Client: Which surface of the target does this nanobody cover?

Consultant: It covers a patch made mostly of loops, with a helix at one edge, on a DNA N-6-adenine-methyltransferase (Dam) from a marine sediment metagenome. All structures and binding effects here come from assessing computer-modelled interfaces, not from measurement.

Client: The target sequence is: MNTEWETPDYIFEPLQKEFDLDLDVCASHENAKLPNYFTKEDDGLVQHWGSHRVWCNPPYGRGLIEPWVRKAYRRPVYTLTVILLPAWTDRRWFHRYVWDGECPQSGIRVRLLEGRPRFLENGVPSKNTGTFGSMVVIFGA

The starting nanobody is: QVQLQESGGGLVQAGGSLRLSCAASGSLSSNRRLGWYRQAPGKQREFVAISNNLNIRYAGSVKGRFTISRDNAKNTVYLQMNSLEPEDTAVYYCNVMDYTNKYWGQGTQVTVSA

Here is the predicted structure of the unmutated complex.
Amino acid sequence: MNTEWETPDYIFEPLQKEFDLDLDVCASHENAKLPNYFTKEDDGLVQHWGSHRVWCNPPYGRGLIEPWVRKAYRRPVYTLTVILLPAWTDRRWFHRYVWDGECPQSGIRVRLLEGRPRFLENGVPSKNTGTFGSMVVIFGA
Amino acid sequence: QVQLQESGGGLVQAGGSLRLSCAASGSLSSNRRLGWYRQAPGKQREFVAISNNLNIRYAGSVKGRFTISRDNAKNTVYLQMNSLEPEDTAVYYCNVMDYTNKYWGQGTQVTVSA
């Protein structure tokens, strides 16, 4: 299940407090971080994010990240989106939607995480993650 | 701290109905998800129904047969289970997510005989 990996609380909780996140757009009924959320069956990509303060931990499979980054990039004026992404700065989606040669594009912040987080699988740290660096990308104000 | 107490489980023949109740003690915010999950022996706990500020959702296997509802005055959530099948046999758990905090009830057994 590509969406069964859950963000560890030590990453999520500070971000929730800082940005007052209120909608988890890429969740399951088991791993949702917020009471309001969309699941794979809902498909957060086709949902209206409105003026929500959005949390997004998208699936990391081939070709699966870019649509989520693109939706966050094309945000309505009042939408704030915080996405947890692998720090794959060589990918086209990073340069197209996040980076502007020397710095993040206007209205975008990038926070590089120290270490390699292990994501949760059924509530315990997964042995199948923790092999790549992560970054938090914030779209909007 | 929120405490949850389920009731209404029991033994019923296939085709029958049961109504589960979950009473919440303590204060809940308006930013909450109320839900029912179940766990059959040897299986993982699975989603049955949830109600949050956006919508109501049901697992595909129970859609059309089960209805989640709530009574805010009594701080209680219900699960009406109709047309029960033996495959519905499980321990049913009430779950509440209040802001970022998750709470679970102790569970109530539902057994559906052929």

Numbering is sequential along each chain, not an antibody scheme. What does N to L at binder position 52 do?

Consultant: It brings a large predicted loss. In CDR2, N52 hydrogen-bonds to the backbone of target P35, which a leucine side chain cannot do. That may be why the mutant has no reliable pose.

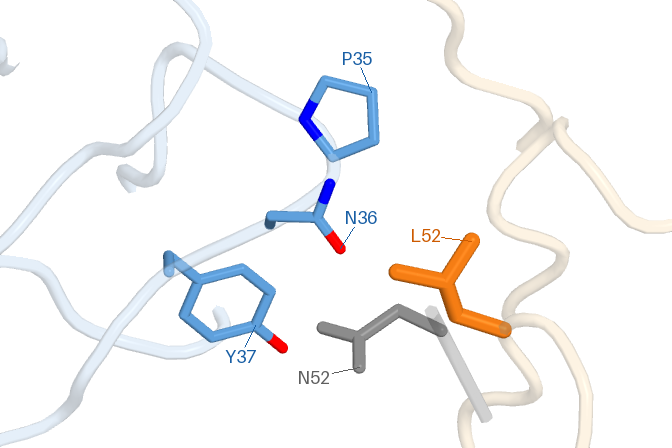
N to L at 52 beside target P35, N36 and Y37, with the old side chain gray, the new one orange and the target blue. Here and below, any dashes link polar atoms that lie close in one sampled model; the text counts only contacts that most of the models share.

Client: And Y to Q at position 99, in CDR3?

Consultant: This mutant is predicted to bind better and becomes the parent sequence. Tyrosine hydrogen-bonds to target Q16 and D20. Glutamine keeps the D20 bond, holds Q16 through its own backbone, bonds to the target's L21 backbone and lies against D22, L34 and P35. Its flexible amide may fit here better, although binder M97 and K102 give up contacts.

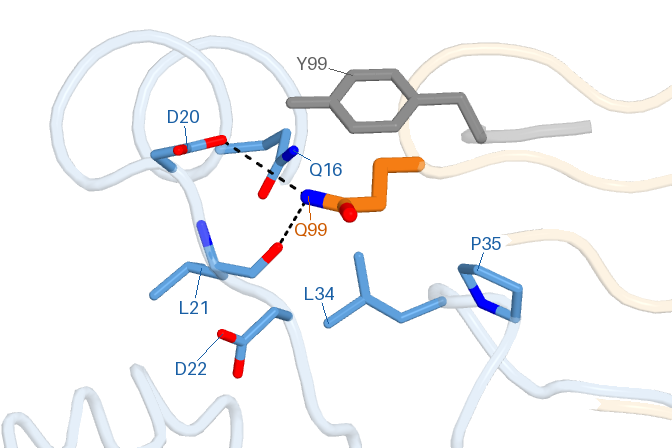
Y to Q at 99 among target Q16, D20, L21, D22, L34 and P35.

Client: What about T to I next door, at position 100?

Consultant: Predicted binding is much weaker, and no dependable pose emerges. T100 has no lasting target contact in this parent, so the contacts offer no explanation.

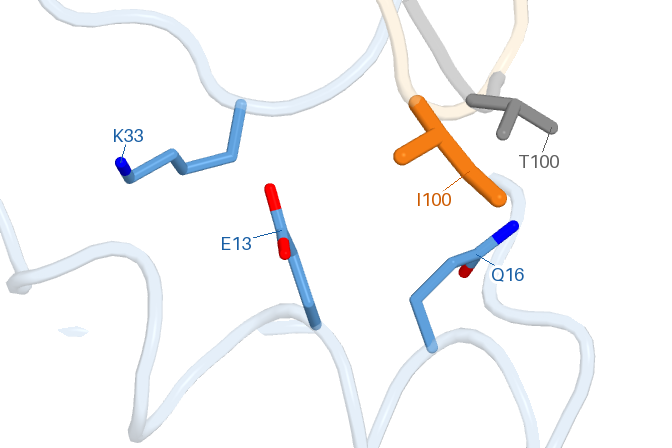
T to I at 100, overlaid on the parent's pose, near target E13, Q16 and K33.

Client: Suppose we change Q to N at position 99?

Consultant: That is predicted to destabilize the complex greatly. Asparagine loses glutamine's hydrogen bonds and only grazes target K33, L34 and P35. Being one carbon shorter, it probably lacks the reach.

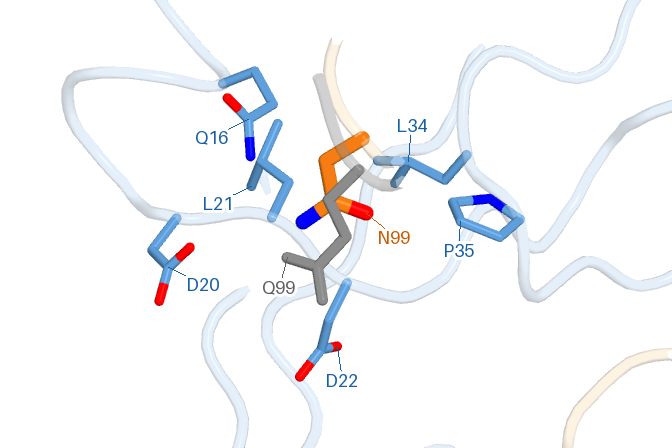
Q to N at 99 with target Q16, D20, L21, D22, L34 and P35.

Client: How does D to K at position 98 fare?

Consultant: It is predicted to bind far worse, with no trustworthy pose. This CDR3 aspartate only brushes target P35, so no lost bond to the target explains the cost of reversing its charge.

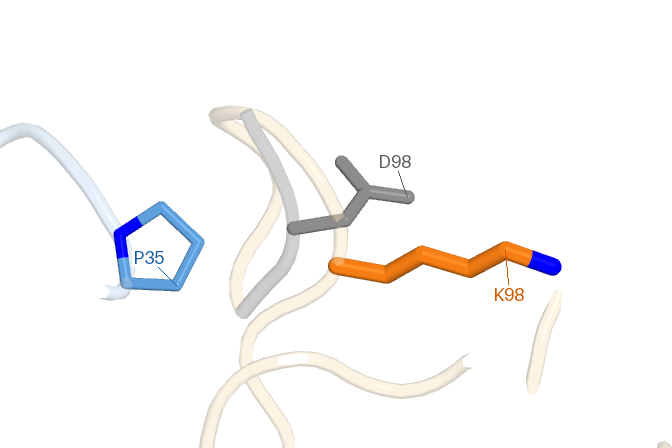
D to K at 98 near target P35.

Client: And D to F at the same position?

Consultant: Again there is a large predicted loss and an uncertain pose. Since an uncharged ring also fares badly, the aspartate may help shape the binder's own loop.

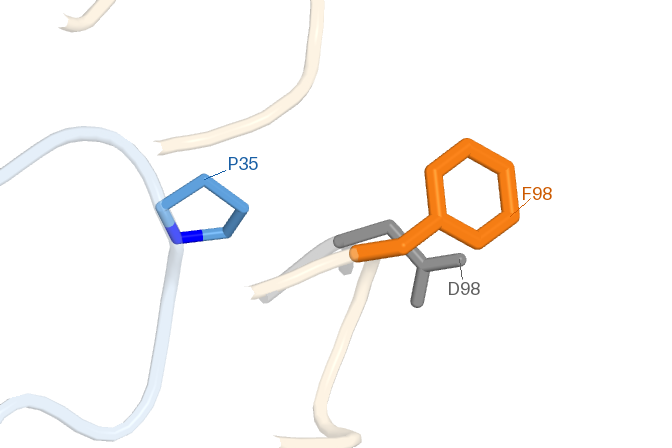
D to F at 98 near target P35.

Client: What if L to E at position 34 comes with R to K at position 57?

Consultant: Together they are predicted to stabilize the complex, and both join the parent sequence. Position 34, in CDR1, has no persistent target contact either way. In CDR2, lysine keeps arginine's packing on target H29 and its salt bridge to D42. Binder K102 gains a salt bridge to target E6, but neither substitution can be credited separately.

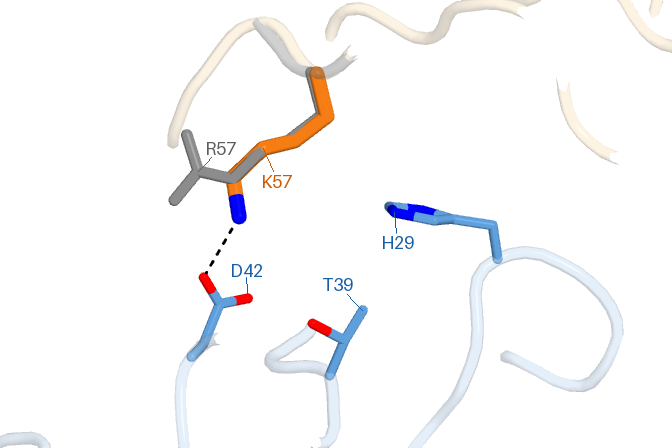
R to K at 57 beside target H29, T39 and D42.

Client: How about N to D at position 53 with K to I at position 57?

Consultant: Predicted binding is far weaker. In CDR2, D53 keeps its backbone bond to target N36 and adds contact there. I57 still rests on target H29 but cannot pair with D42, while binder L54 leaves target Y37. The missing salt bridge is a plausible cause, though it is not isolated.

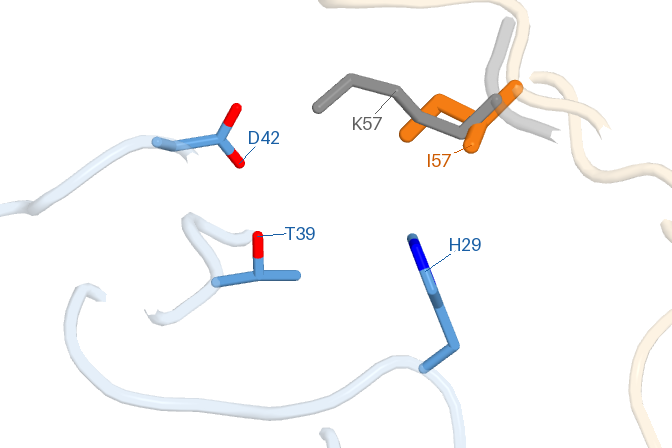
K to I at 57 beside target H29, T39 and D42.

Client: What happens with T to Y at position 100?

Consultant: Predicted binding is essentially unchanged, so the parent sequence stays. Threonine now skims target Q16, whereas tyrosine packs against it and hydrogen-bonds to D20. Added contacts need not bring a gain.

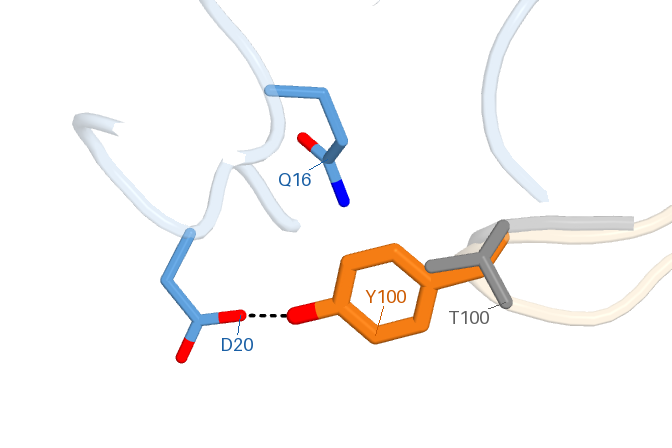
T to Y at 100 with target Q16 and D20.

Client: And L to N at position 54 with D to I at position 98?

Consultant: The pair gives a large predicted loss, with no convincing pose. In CDR2, L54 lies against target N36, Y37 and F38, a partly aromatic surface that probably suits asparagine less. But replacing D98 alone is already costly, so either substitution could be responsible.

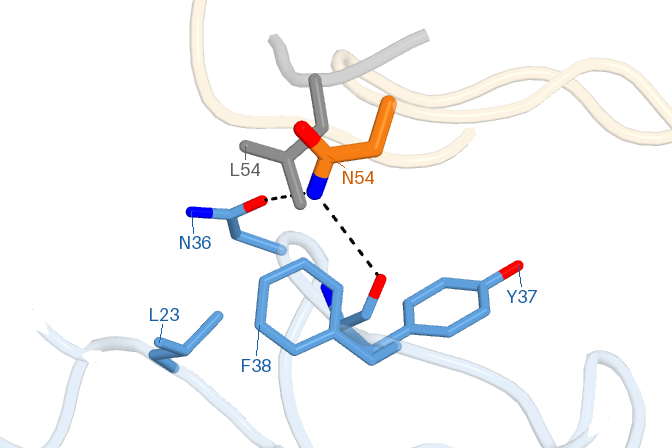
L to N at 54 near target L23, N36, Y37 and F38.

Client: What does D to W at position 98 give?

Consultant: It is predicted to bind worse, though less severely than lysine or phenylalanine there. Like aspartate, tryptophan hardly meets target P35. Binder M97, T100 and K102 gain contacts, while Q99 loses its hold on target Q16, L21 and L34, consistent with position 98 influencing how CDR3 sits.

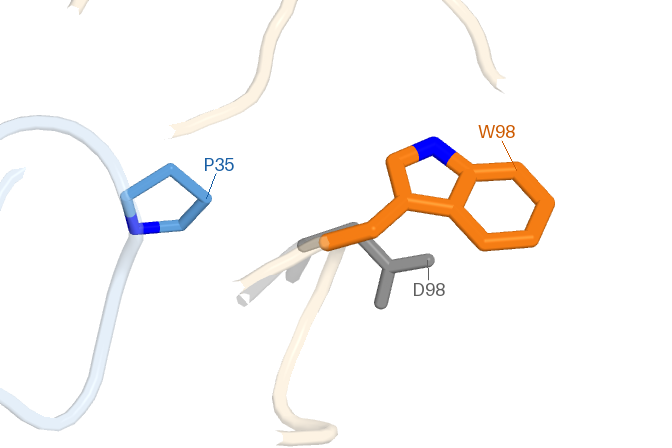
D to W at 98 near target P35.

Client: And R to F at position 32, in CDR1?

Consultant: That is predicted to destabilize the complex. Both side chains only graze target P35, so the contacts leave the loss unexplained.

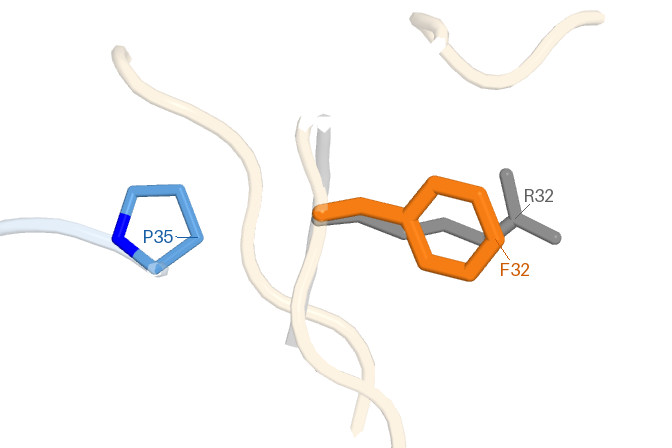
R to F at 32 near target P35.

Client: What about N to G at position 55 with N to D at position 101?

Consultant: This is a predicted gain, and both enter the parent sequence. Neither position, in CDR2 and CDR3 respectively, holds a steady target contact before or after. Binder M97 gains packing on target P35 and T100 on Q16, while Q99 lets go of Q16, L21 and L34. The effect may be indirect, through loop shape, and cannot be assigned to one substitution.

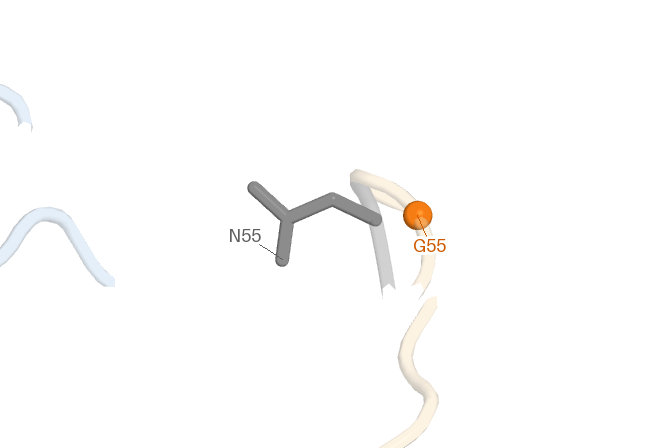
N to G at 55, with no target residue close enough to draw.

Client: How does N to I at position 31 fare with M to F at position 97?

Consultant: The mutant is predicted to bind much worse. In CDR1, isoleucine loses asparagine's hydrogen bond to target N36. In CDR3, phenylalanine keeps methionine's packing on target L34 and P35 but trades A32 for K33. Binder R32 gains target P35, and I50 leaves H29. The lost bond or the stiff ring could be to blame.

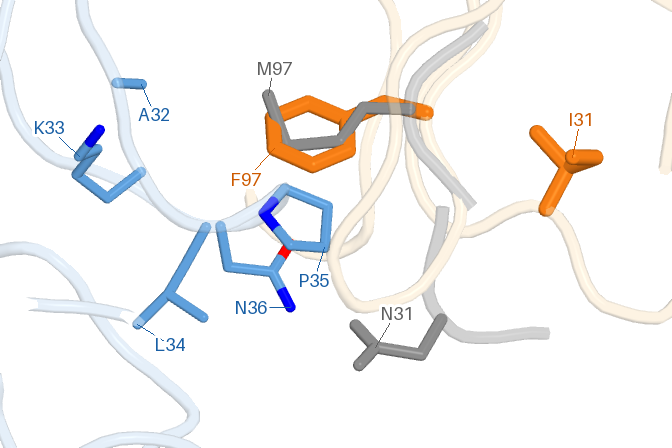
M to F at 97 and N to I at 31 along target A32, K33, L34, P35 and N36.

Client: And N to T at position 53 with Q to F at position 99?

Consultant: Predicted binding is weaker. T53 keeps the backbone bond to target N36 and adds hydrogen bonding there. F99 packs on target Q16, whereas glutamine now just brushes P35. Binder L54 loses target Y37, as in the other mutant altering position 53, which may offset those additions.

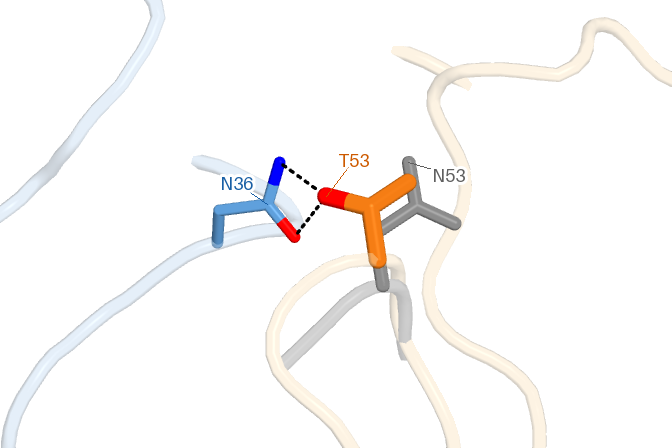
N to T at 53 beside target N36.

Client: What about I to L at position 50 with L to F at position 54?

Consultant: They are predicted to destabilize the complex severely. In CDR2, L50 still meets target H29, while F54 keeps N36 and F38 but exchanges Y37 for L23. Binder N53 gains packing on target N36, and K57 slips off H29. Both substitutions stay hydrophobic, so shape seems to matter.

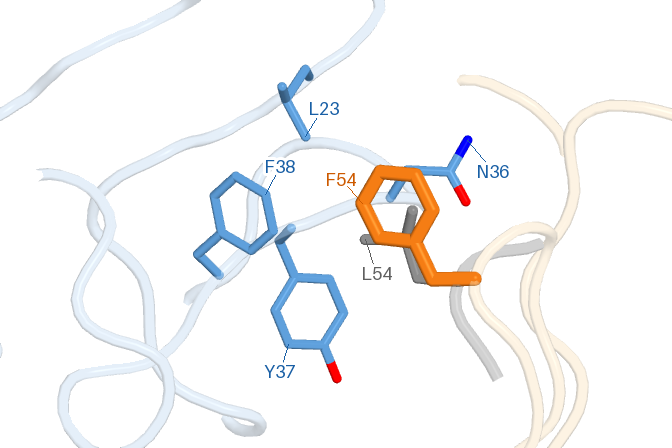
L to F at 54 among target L23, N36, Y37 and F38.

Client: And N to V at position 31 with R to H at position 33?

Consultant: That is a large predicted loss. Valine drops the bond to target N36. Histidine, also in CDR1, keeps arginine's packing on target P35 and Y37 and bonds to Y37, but no longer reaches the H29 backbone. New contacts from binder R32, T100 and K102 apparently fail to compensate.

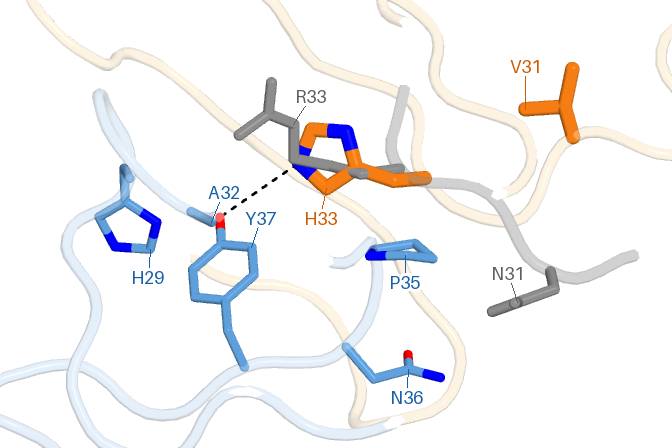
R to H at 33 and N to V at 31 near target H29, A32, P35, N36 and Y37.

Client: Which design comes out best overall?

Consultant: It carries Y to Q at 99, L to E at 34, R to K at 57, N to G at 55 and N to D at 101. It is predicted to bind far better than the start, with a confidently modelled interface.

Its sequence is: QVQLQESGGGLVQAGGSLRLSCAASGSLSSNRREGWYRQAPGKQREFVAISNNLGIKYAGSVKGRFTISRDNAKNTVYLQMNSLEPEDTAVYYCNVMDQTDKYWGQGTQVTVSA

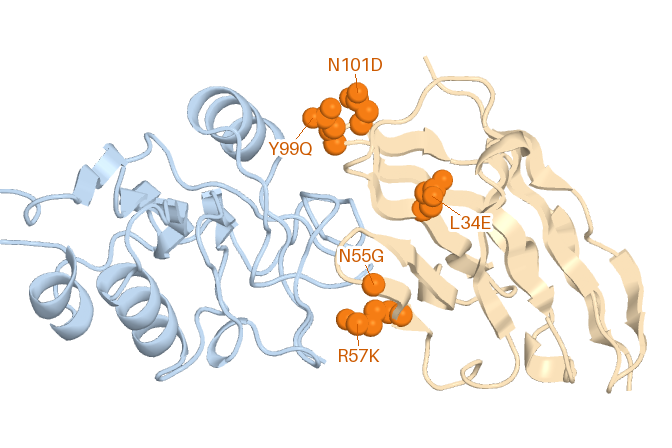
The final complex, with the target pale blue, the binder pale orange and side chains that differ from the start as orange spheres.

Client: So what does this target want from a binder?

Consultant: The predictions favor a close grip on its loop from H29 to F38. Binder I50 and the framework aromatics Y37 and F47 pack around target H29, while long, basic R33 bonds to its backbone. Amides at binder 31 and 52 bond to target N36 and the P35 backbone, and the backbone of binder N53 also holds N36. Flexible, nonpolar M97 and L54 cover target A32 and L34 through F38, and a positive side chain at 57 pairs with target D42.

At the edge, the predictions favor glutamine at binder 99 and accept threonine or tyrosine at 100, beside target Q16. They argue against isoleucine at 100, shortening Q99, making N52 hydrophobic, and replacing D98 or R32 merely because they make little contact. Hydrophobic residues at 31 or 57 and phenylalanine at 54 or 97 also look unfavorable, though that evidence comes only from paired substitutions.